# Side-chain replacements in a minibinder against a DUF2383 protein

The target was a DUF2383 domain-containing protein from Eubacteriales, and the sequence used may represent one domain of it. Its binding site was a helical surface on which aromatic and methionine side chains lay among threonines and charged residues.

Target sequence: MDEQTRLLLEECSSGCKMAVNSLEQTSEFIKDSELLKLIENYTEKHRQLEAEAVTLLNDSGNEDKEPGAMASTFAWFTTEMKLTFDSSNSQIAKLLIDGCNMGIKTLGEKANELKEADKKALDLTRKIIQAEDELMKKLREYL

Starting sequence of the 63-residue binder: MTERQRRRVLRLADRLRALFIAEYGDDPEVIEDFERIAGMLDDIPPEEFLERFLEFQRRLAAR

Co-folded model of the target and the binder:
Amino acid sequence: MDEQTRLLLEECSSGCKMAVNSLEQTSEFIKDSELLKLIENYTEKHRQLEAEAVTLLNDSGNEDKEPGAMASTFAWFTTEMKLTFDSSNSQIAKLLIDGCNMGIKTLGEKANELKEADKKALDLTRKIIQAEDELMKKLREYL
Amino acid sequence: MTERQRRRVLRLADRLRALFIAEYGDDPEVIEDFERIAGMLDDIPPEEFLERFLEFQRRLAAR
């Protein structure tokens, strides 16, 4: 596996892990059954996309990328605090849309930087960006 | 702030405290600053309490 393909797949894996963590964290606060179903559907989509990235990385003996332990703990704590004081559908939608935008920006930048990555990695990146974009559009109805 | 909210915040602070001690136990100034902020829960409005932790996070990230 070339370096650009490895780097792109590591970003795919890390991004999906972060998305799953955020979706699971927010799901504990959701009271609206349709919003919960939406969040659960996209949690599963991100798990499947993460599994694709991990499979491609493991086939070439590469490690997947993990977020920093202390940075991720502060992000989790900050989100939990915000949701403790305001767990409305609107607040949940705002927090998740911010995450989707960050995921799209990060993967978009990496795809532009890593143009020589294998087609499988570039296709997976597009699928993840599409999933983030679809989720964001559906979350707008809850703002 | 409701009593349910207060209990959840205390549980979150306890979890974060354990991680801070594990990570920064050899830096007493970090632990002291954490405990000072955590101790403000009943003394300041909840939105100010959250902002103090966000400022603390930003200072640590800048190190």
């Amino acid at each position: 596996m070339d370096e650009q393909t490895r780097l792109l797949l590591e970003e795919c894996s890390s991004g999906c892990k972060m998305a799953v963590n955020s979706l699971e964290q927010t799901s504990e606060f959701i009271k609206d059954s349709e919003l919960l179903k939406l969040i659960e559907n996209y949690t599963e989509k991100h798990r499947q996309l993460e599994a694709e990235a991990v499979t491609l990385l493991n086939d070439s003996g590469n490690e997947d990328k993990e977020p920093g332990a202390m940075a991720s703990t502060f992000a989790w704590f900050t989100t939990e605090m915000k949701l403790t004081f305001d767990s409305s559908n609107s607040q949940i939608a705002k927090l998740l849309i911010d995450g989707c935008n960050m995921g799209i920006k990060t993967l978009g930048e990496k795809a532009n930087e890593l143009k020589e990555a294998d087609k499988k990695a570039l296709d997976l990146t597009r699928k993840i960006i599409q999933a983030e974009d679809e989720l964001m559009k559906k979350l707008r109805e809850y703002l | 702030m409701t009593e349910r909210q207060r209990r959840r915040v205390l549980r979150l602070a306890d979890r974060l405290r354990a991680l801070f001690i594990a990570e920064y136990g050899d830096d007493p100034e970090v632990i002291e600053d954490f405990e000072r902020i955590a101790g403000m829960l009943d003394d300041i409005p909840p939105e100010e309490f959250l902002e103090r932790f966000l400022e603390f996070q930003r200072r640590l990230a800048a190190r």

The site comprised target Phe29 and residues in the stretch from Ala69 to Phe85, which the binder faced mainly with helices 1 and 3. Each step compared one replacement with the incumbent, the best design up to that point. All structures and effects on binding were predicted by computer, not measured.

## Step 1. F53E

Binding was modelled for F53E, which hurt it severely. Phe53, in binder helix 3, had rested against target Phe77, whereas the glutamate variant could not be placed reliably on the target. A charge was probably too costly to bury beside an aromatic ring. The starting design remained the incumbent.

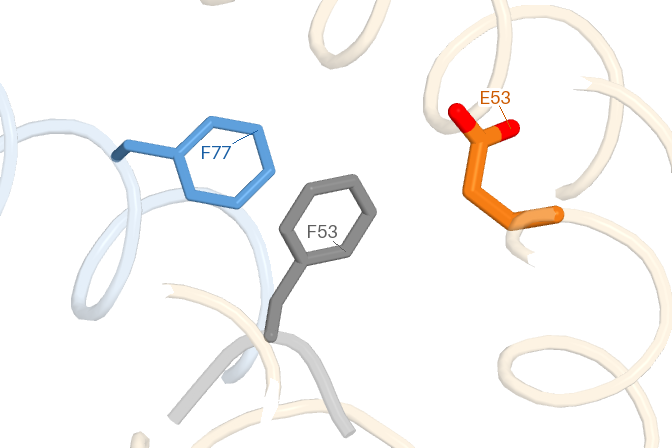
F53E laid onto the earlier design's pose, with the old side chain gray, the new one orange and target Phe77 blue. Dashes in these pictures mark polar contacts in a single prediction; the discussion ignores those that don't recur across predictions.

## Step 2. A13L

Relative to the incumbent, A13L was predicted to be beneficial for binding. Ala13, in binder helix 1, had only grazed target Phe77, and leucine made no consistent target contact, while binder Arg15 lost contact with target Trp76. These contacts did not explain the gain, though leucine may have improved packing within the binder. A13L was carried forward.

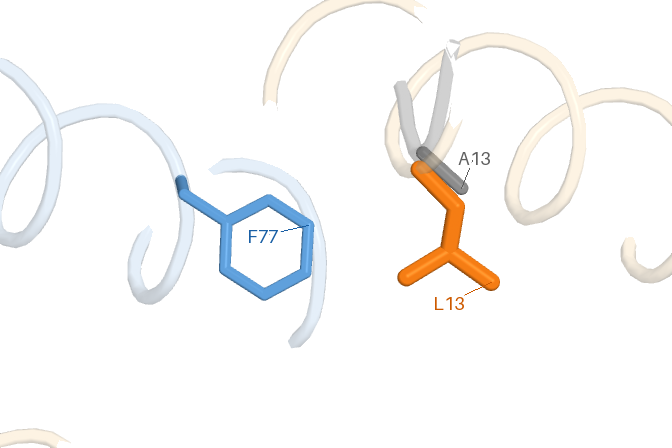
A13L beside target Phe77.

## Step 3. Q5F

The Q5F mutant was classified, by prediction, as strongly affinity-reducing. Gln5, in binder helix 1, had hydrogen-bonded to the backbone of target Thr84 and lain against both that residue and target Phe85. Phenylalanine, whose ring cannot form that bond, kept only the packing with Thr84.

Binder Met1 and Val9 also lost target Phe85, although binder Leu16 gained target Thr73. The hydrogen bond probably held this end of the helix in position, and the glutamine was retained.

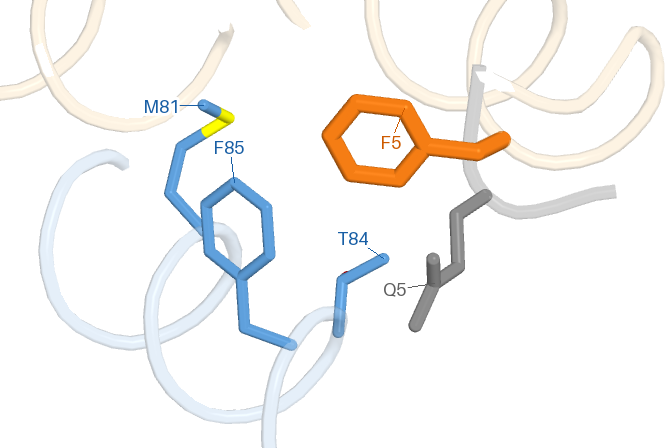
Q5F with target Met81, Thr84 and Phe85.

## Step 4. F53D

It seemed from the prediction that F53D left affinity far lower. Binder Phe53 only brushed target Phe74 in this incumbent, yet aspartate gave no dependable bound arrangement. As with glutamate, a carboxylate probably suited these nonpolar surroundings poorly. The replacement was discarded.

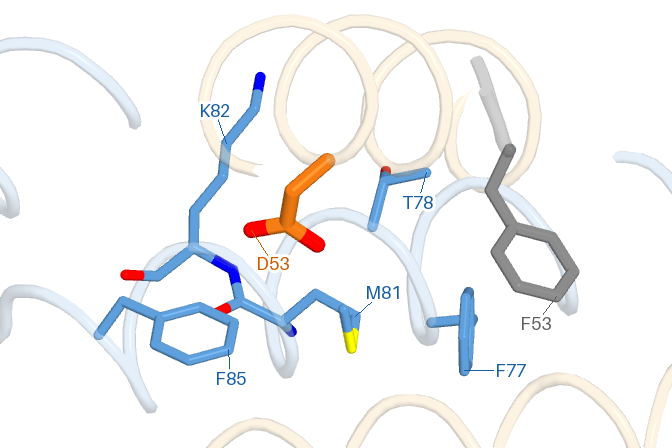
F53D laid onto the earlier design's pose, with target Phe77, Thr78, Met81, Lys82 and Phe85.

## Step 5. L50Q

The binder was altered by L50Q, and its predicted grip stayed about as it was. Leu50, in binder helix 3, had contacted target Met81 and Lys82. Glutamine kept Lys82 and exchanged Met81 for target Phe85, suggesting that an uncharged polar chain could supply comparable packing here. The incumbent kept its leucine.

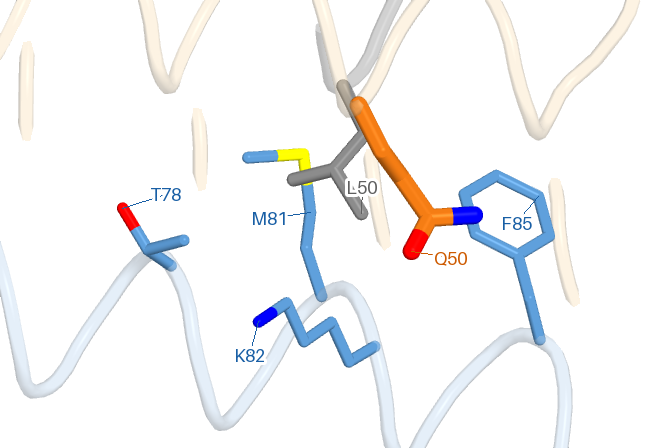
L50Q with target Thr78, Met81, Lys82 and Phe85.

## Step 6. L54V

The computed interface with L54V was about as good as the incumbent's. Leu54, in binder helix 3, had leaned on target Thr78, which the shorter valine scarcely reached. That contact therefore appeared to contribute little. L54V was not adopted.

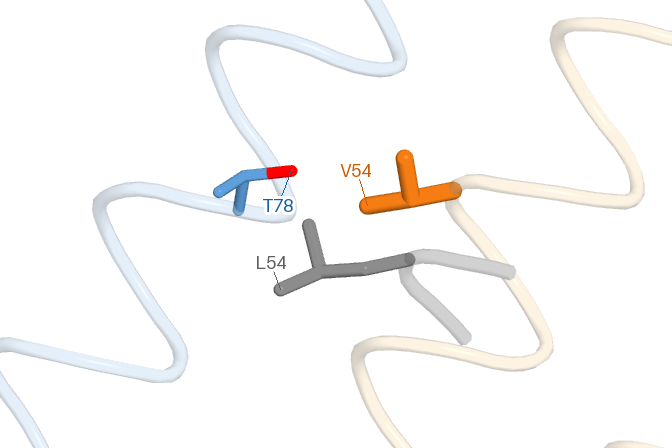
L54V beside target Thr78.

## Step 7. F49E

Binding was evaluated for F49E, which was predicted to hurt it greatly. Phe49, in binder helix 3, had made only glancing contact with target Met81, but with glutamate the binder's placement became uncertain. The ring may have belonged to a hydrophobic core that a charge disrupted, so a residue with little target contact could still matter. The phenylalanine stayed.

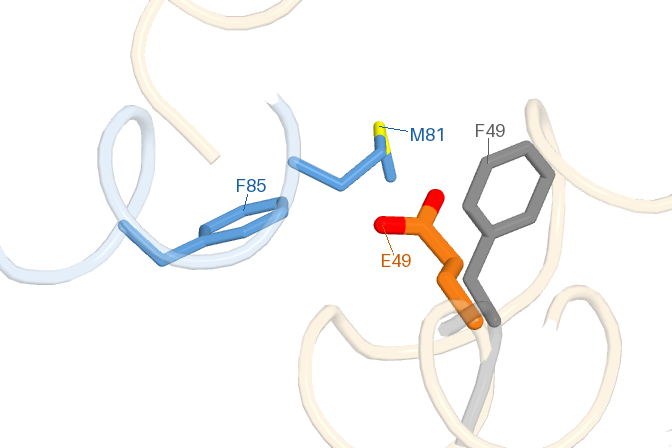
F49E with target Met81 and Phe85.

## Step 8. F53M

Relative to the incumbent, F53M was expected to be roughly neutral for binding. Methionine settled against target Phe77, where the ring had merely skimmed target Phe74. Binder Arg15 and Leu50 gained target Trp76 and Thr78, respectively, while binder Leu60 lost target Phe74. The position apparently needed nonpolar character rather than an aromatic ring as such. The incumbent was unchanged.

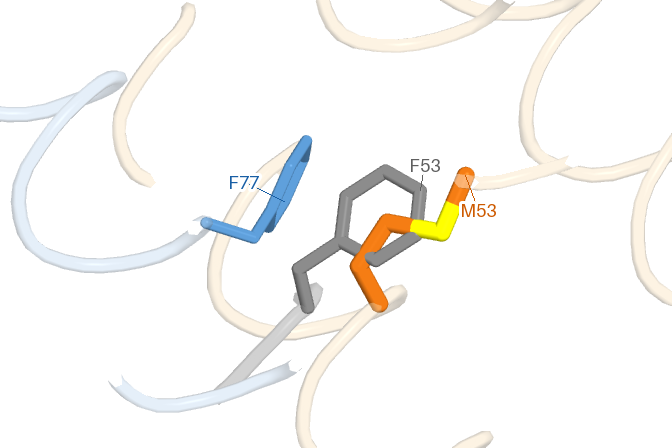
F53M beside target Phe77.

## Step 9. M1F

The prediction classed the M1F mutant as affinity-reducing. In the binder's N-terminal loop, both methionine and phenylalanine lay against target Phe85. Binder Val9, however, lost its contact with that ring, while binder Arg15 gained target Trp76 and binder Leu50 gained target Thr78. The stiffer side chain may have disturbed the packing around Phe85, and methionine was kept.

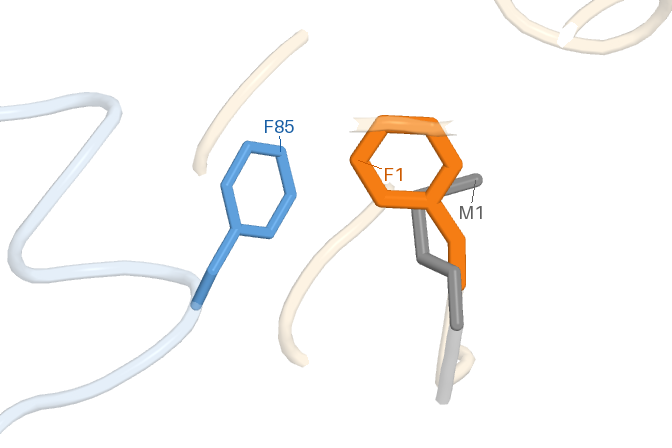
M1F beside target Phe85.

## Step 10. L16A

L16A appeared to leave predicted affinity about where it was. In binder helix 1, alanine still reached target Phe77, as leucine had, and binder Arg15 gained target Trp76. The helix perhaps passed close enough for a methyl group to suffice. The replacement was not carried forward.

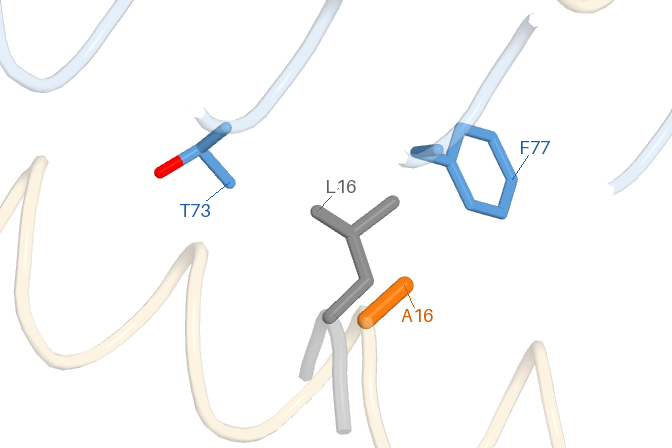
L16A with target Thr73 and Phe77.

## Step 11. F53I

The binder was altered by F53I, and its modelled grip was thereby tightened. Isoleucine engaged both target Phe74 and Phe77, in place of phenylalanine's marginal contact with Phe74. Binder Leu50 gained target Phe77 and Thr78, and binder Arg15 gained target Trp76. Binder Leu54 and Leu60 lost target Thr78 and Phe74, respectively.

Since methionine had been neutral and both acids damaging, hydrophobicity seemed to be the basic requirement, with isoleucine's compact, branched shape improving the fit. The design carrying A13L and F53I became the incumbent.

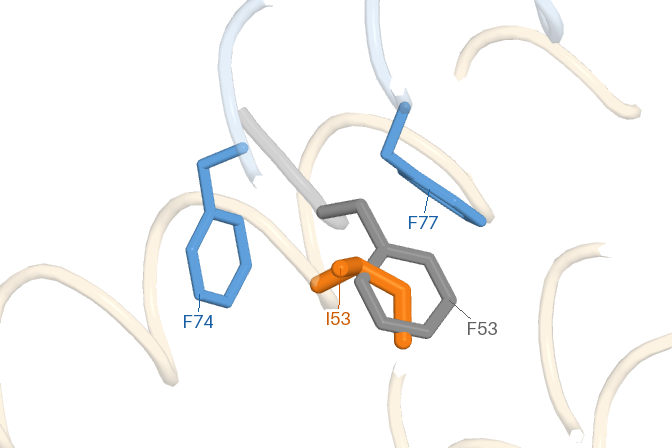
F53I with target Phe74 and Phe77.

## Step 12. V9I

The interface with V9I was predicted to be worse than the incumbent's. Val9, in binder helix 1, had bridged target Met81 and Phe85, whereas isoleucine held only Met81. Binder Gln5, Arg8 and Arg15 lost their packing against target Phe85, Thr84 and Trp76, respectively. Farther along, binder Leu16 gained target Thr73 and binder Leu19 gained target Ala69. The extra carbon may have nudged the helix out of its seat, and valine was retained.

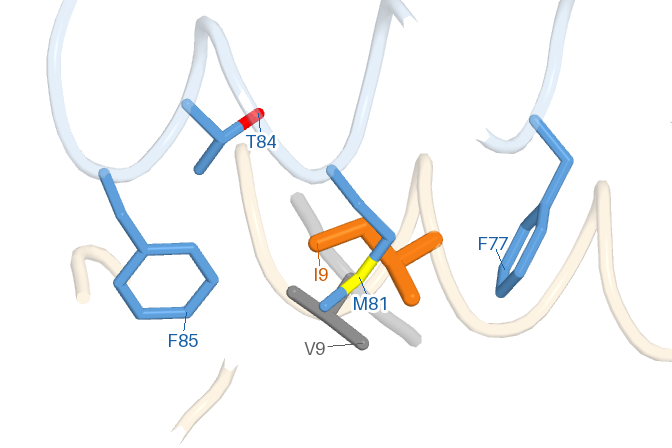
V9I with target Phe77, Met81, Thr84 and Phe85.

## Step 13. E23W

Binding was computed for E23W, which neither helped nor hurt it appreciably. Glu23, in binder helix 1, had contacted target Met70, and tryptophan added target Ala69. Binder Val9 gained target Thr84, binder Leu13 switched from target Phe77 to Met81, and binder Arg15 switched from target Trp76 to Phe77. Binder Leu12 also lost Trp76. The gains and losses may have cancelled, and the glutamate stayed.

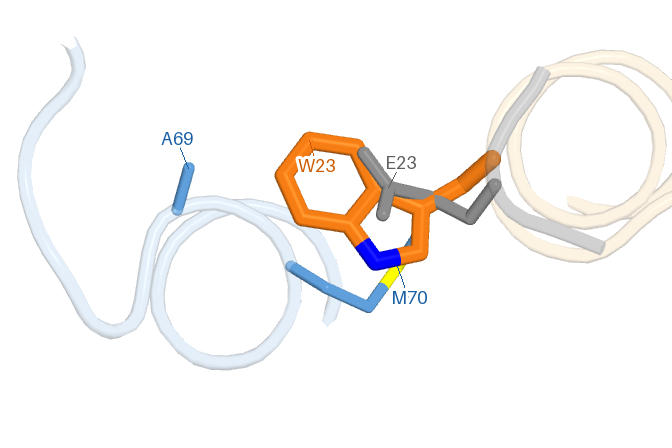
E23W with target Ala69 and Met70.

## Step 14. R15Y

Relative to the incumbent, R15Y was predicted to be highly detrimental to binding. Tyrosine, like arginine at this position in binder helix 1, lay against target Trp76, and the only contact lost was between binder Leu50 and target Phe77. This hardly explained so large an effect. Arginine's positive charge may have interacted favorably with the tryptophan ring, and it was kept.

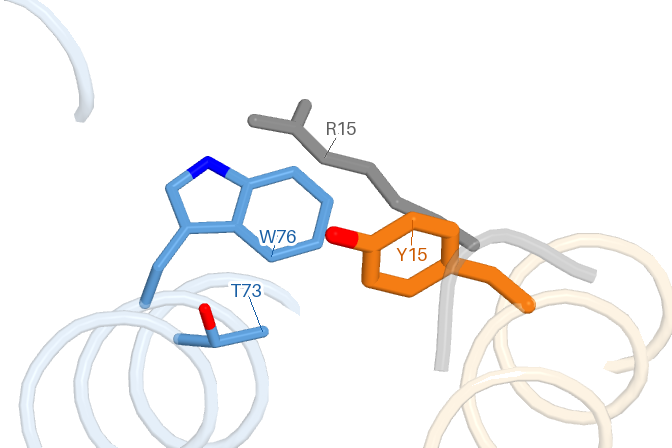
R15Y with target Thr73 and Trp76.

## Step 15. L12M

The L12M mutant was classified, by prediction, as strongly affinity-enhancing. Leu12, in binder helix 1, had sat among target Trp76, Phe77, Glu80 and Met81, and methionine kept the same partners. The only addition, between binder Leu19 and target Ala69, did not readily account for the size of the gain. A flexible, unbranched chain with a polarizable sulfur may have fitted this aromatic-lined hollow more closely. L12M joined the incumbent.

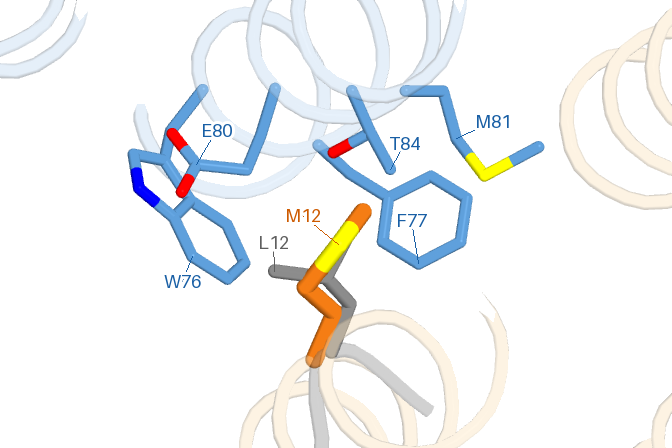
L12M with target Trp76, Phe77, Glu80, Met81 and Thr84.

## Step 16. F49L

It seemed that F49L left computed affinity essentially where it was. Binder Phe49 had lightly touched target Phe77 and Met81, and leucine kept only a faint contact with Met81. Taken with F49E, this suggested a need for nonpolar bulk, whether aromatic or aliphatic. The incumbent was retained.

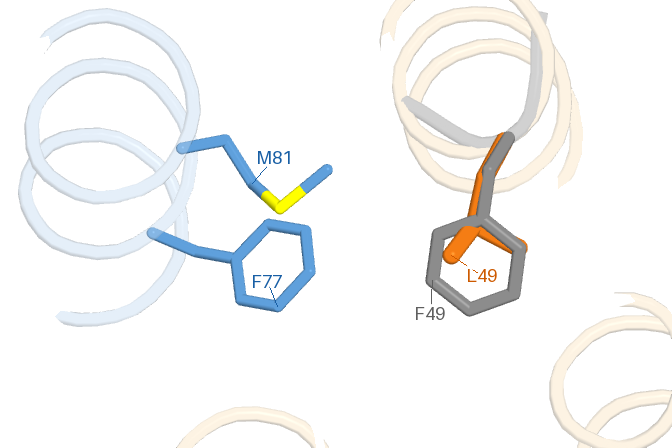
F49L with target Phe77 and Met81.

## The resulting design and the target's preferences

The best design combined L12M, A13L and F53I. It was predicted to bind far better than the starting design, and its interface was modelled with confidence.

Final sequence: MTERQRRRVLRMLDRLRALFIAEYGDDPEVIEDFERIAGMLDDIPPEEFLERILEFQRRLAAR

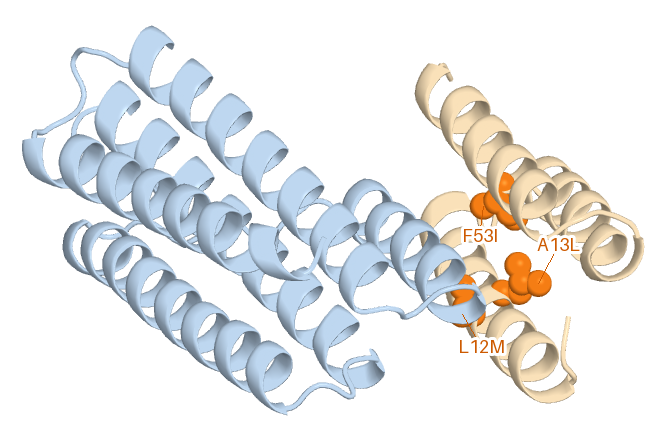
The final complex, with the target pale blue, the binder pale orange and the side chains changed by L12M, A13L and F53I as orange spheres.

The predictions favored well-fitted nonpolar side chains over target Phe74, Trp76, Phe77 and Met81. Of those tried, methionine served best at binder position 12 and isoleucine at 53. Leucine was preferred to alanine at 13 and contacted target Phe77 in the final model. Binder Leu19, Phe20 and Gln57 also covered target Phe74 but were never varied.

Around target Thr84 and Phe85, the predictions favored keeping binder Met1, the small Val9 and the hydrogen-bonding Gln5. Binder Arg15 was preferred beside target Trp76, while the salt bridge from binder Arg8 to target Glu80 went untested. Binder positions 16, 23, 50 and 54 each tolerated the one alternative examined.

The changes to avoid, by prediction, were acidic residues at binder positions 49 and 53, added bulk at 9, and the aromatic replacements tried at 1, 5 and 15.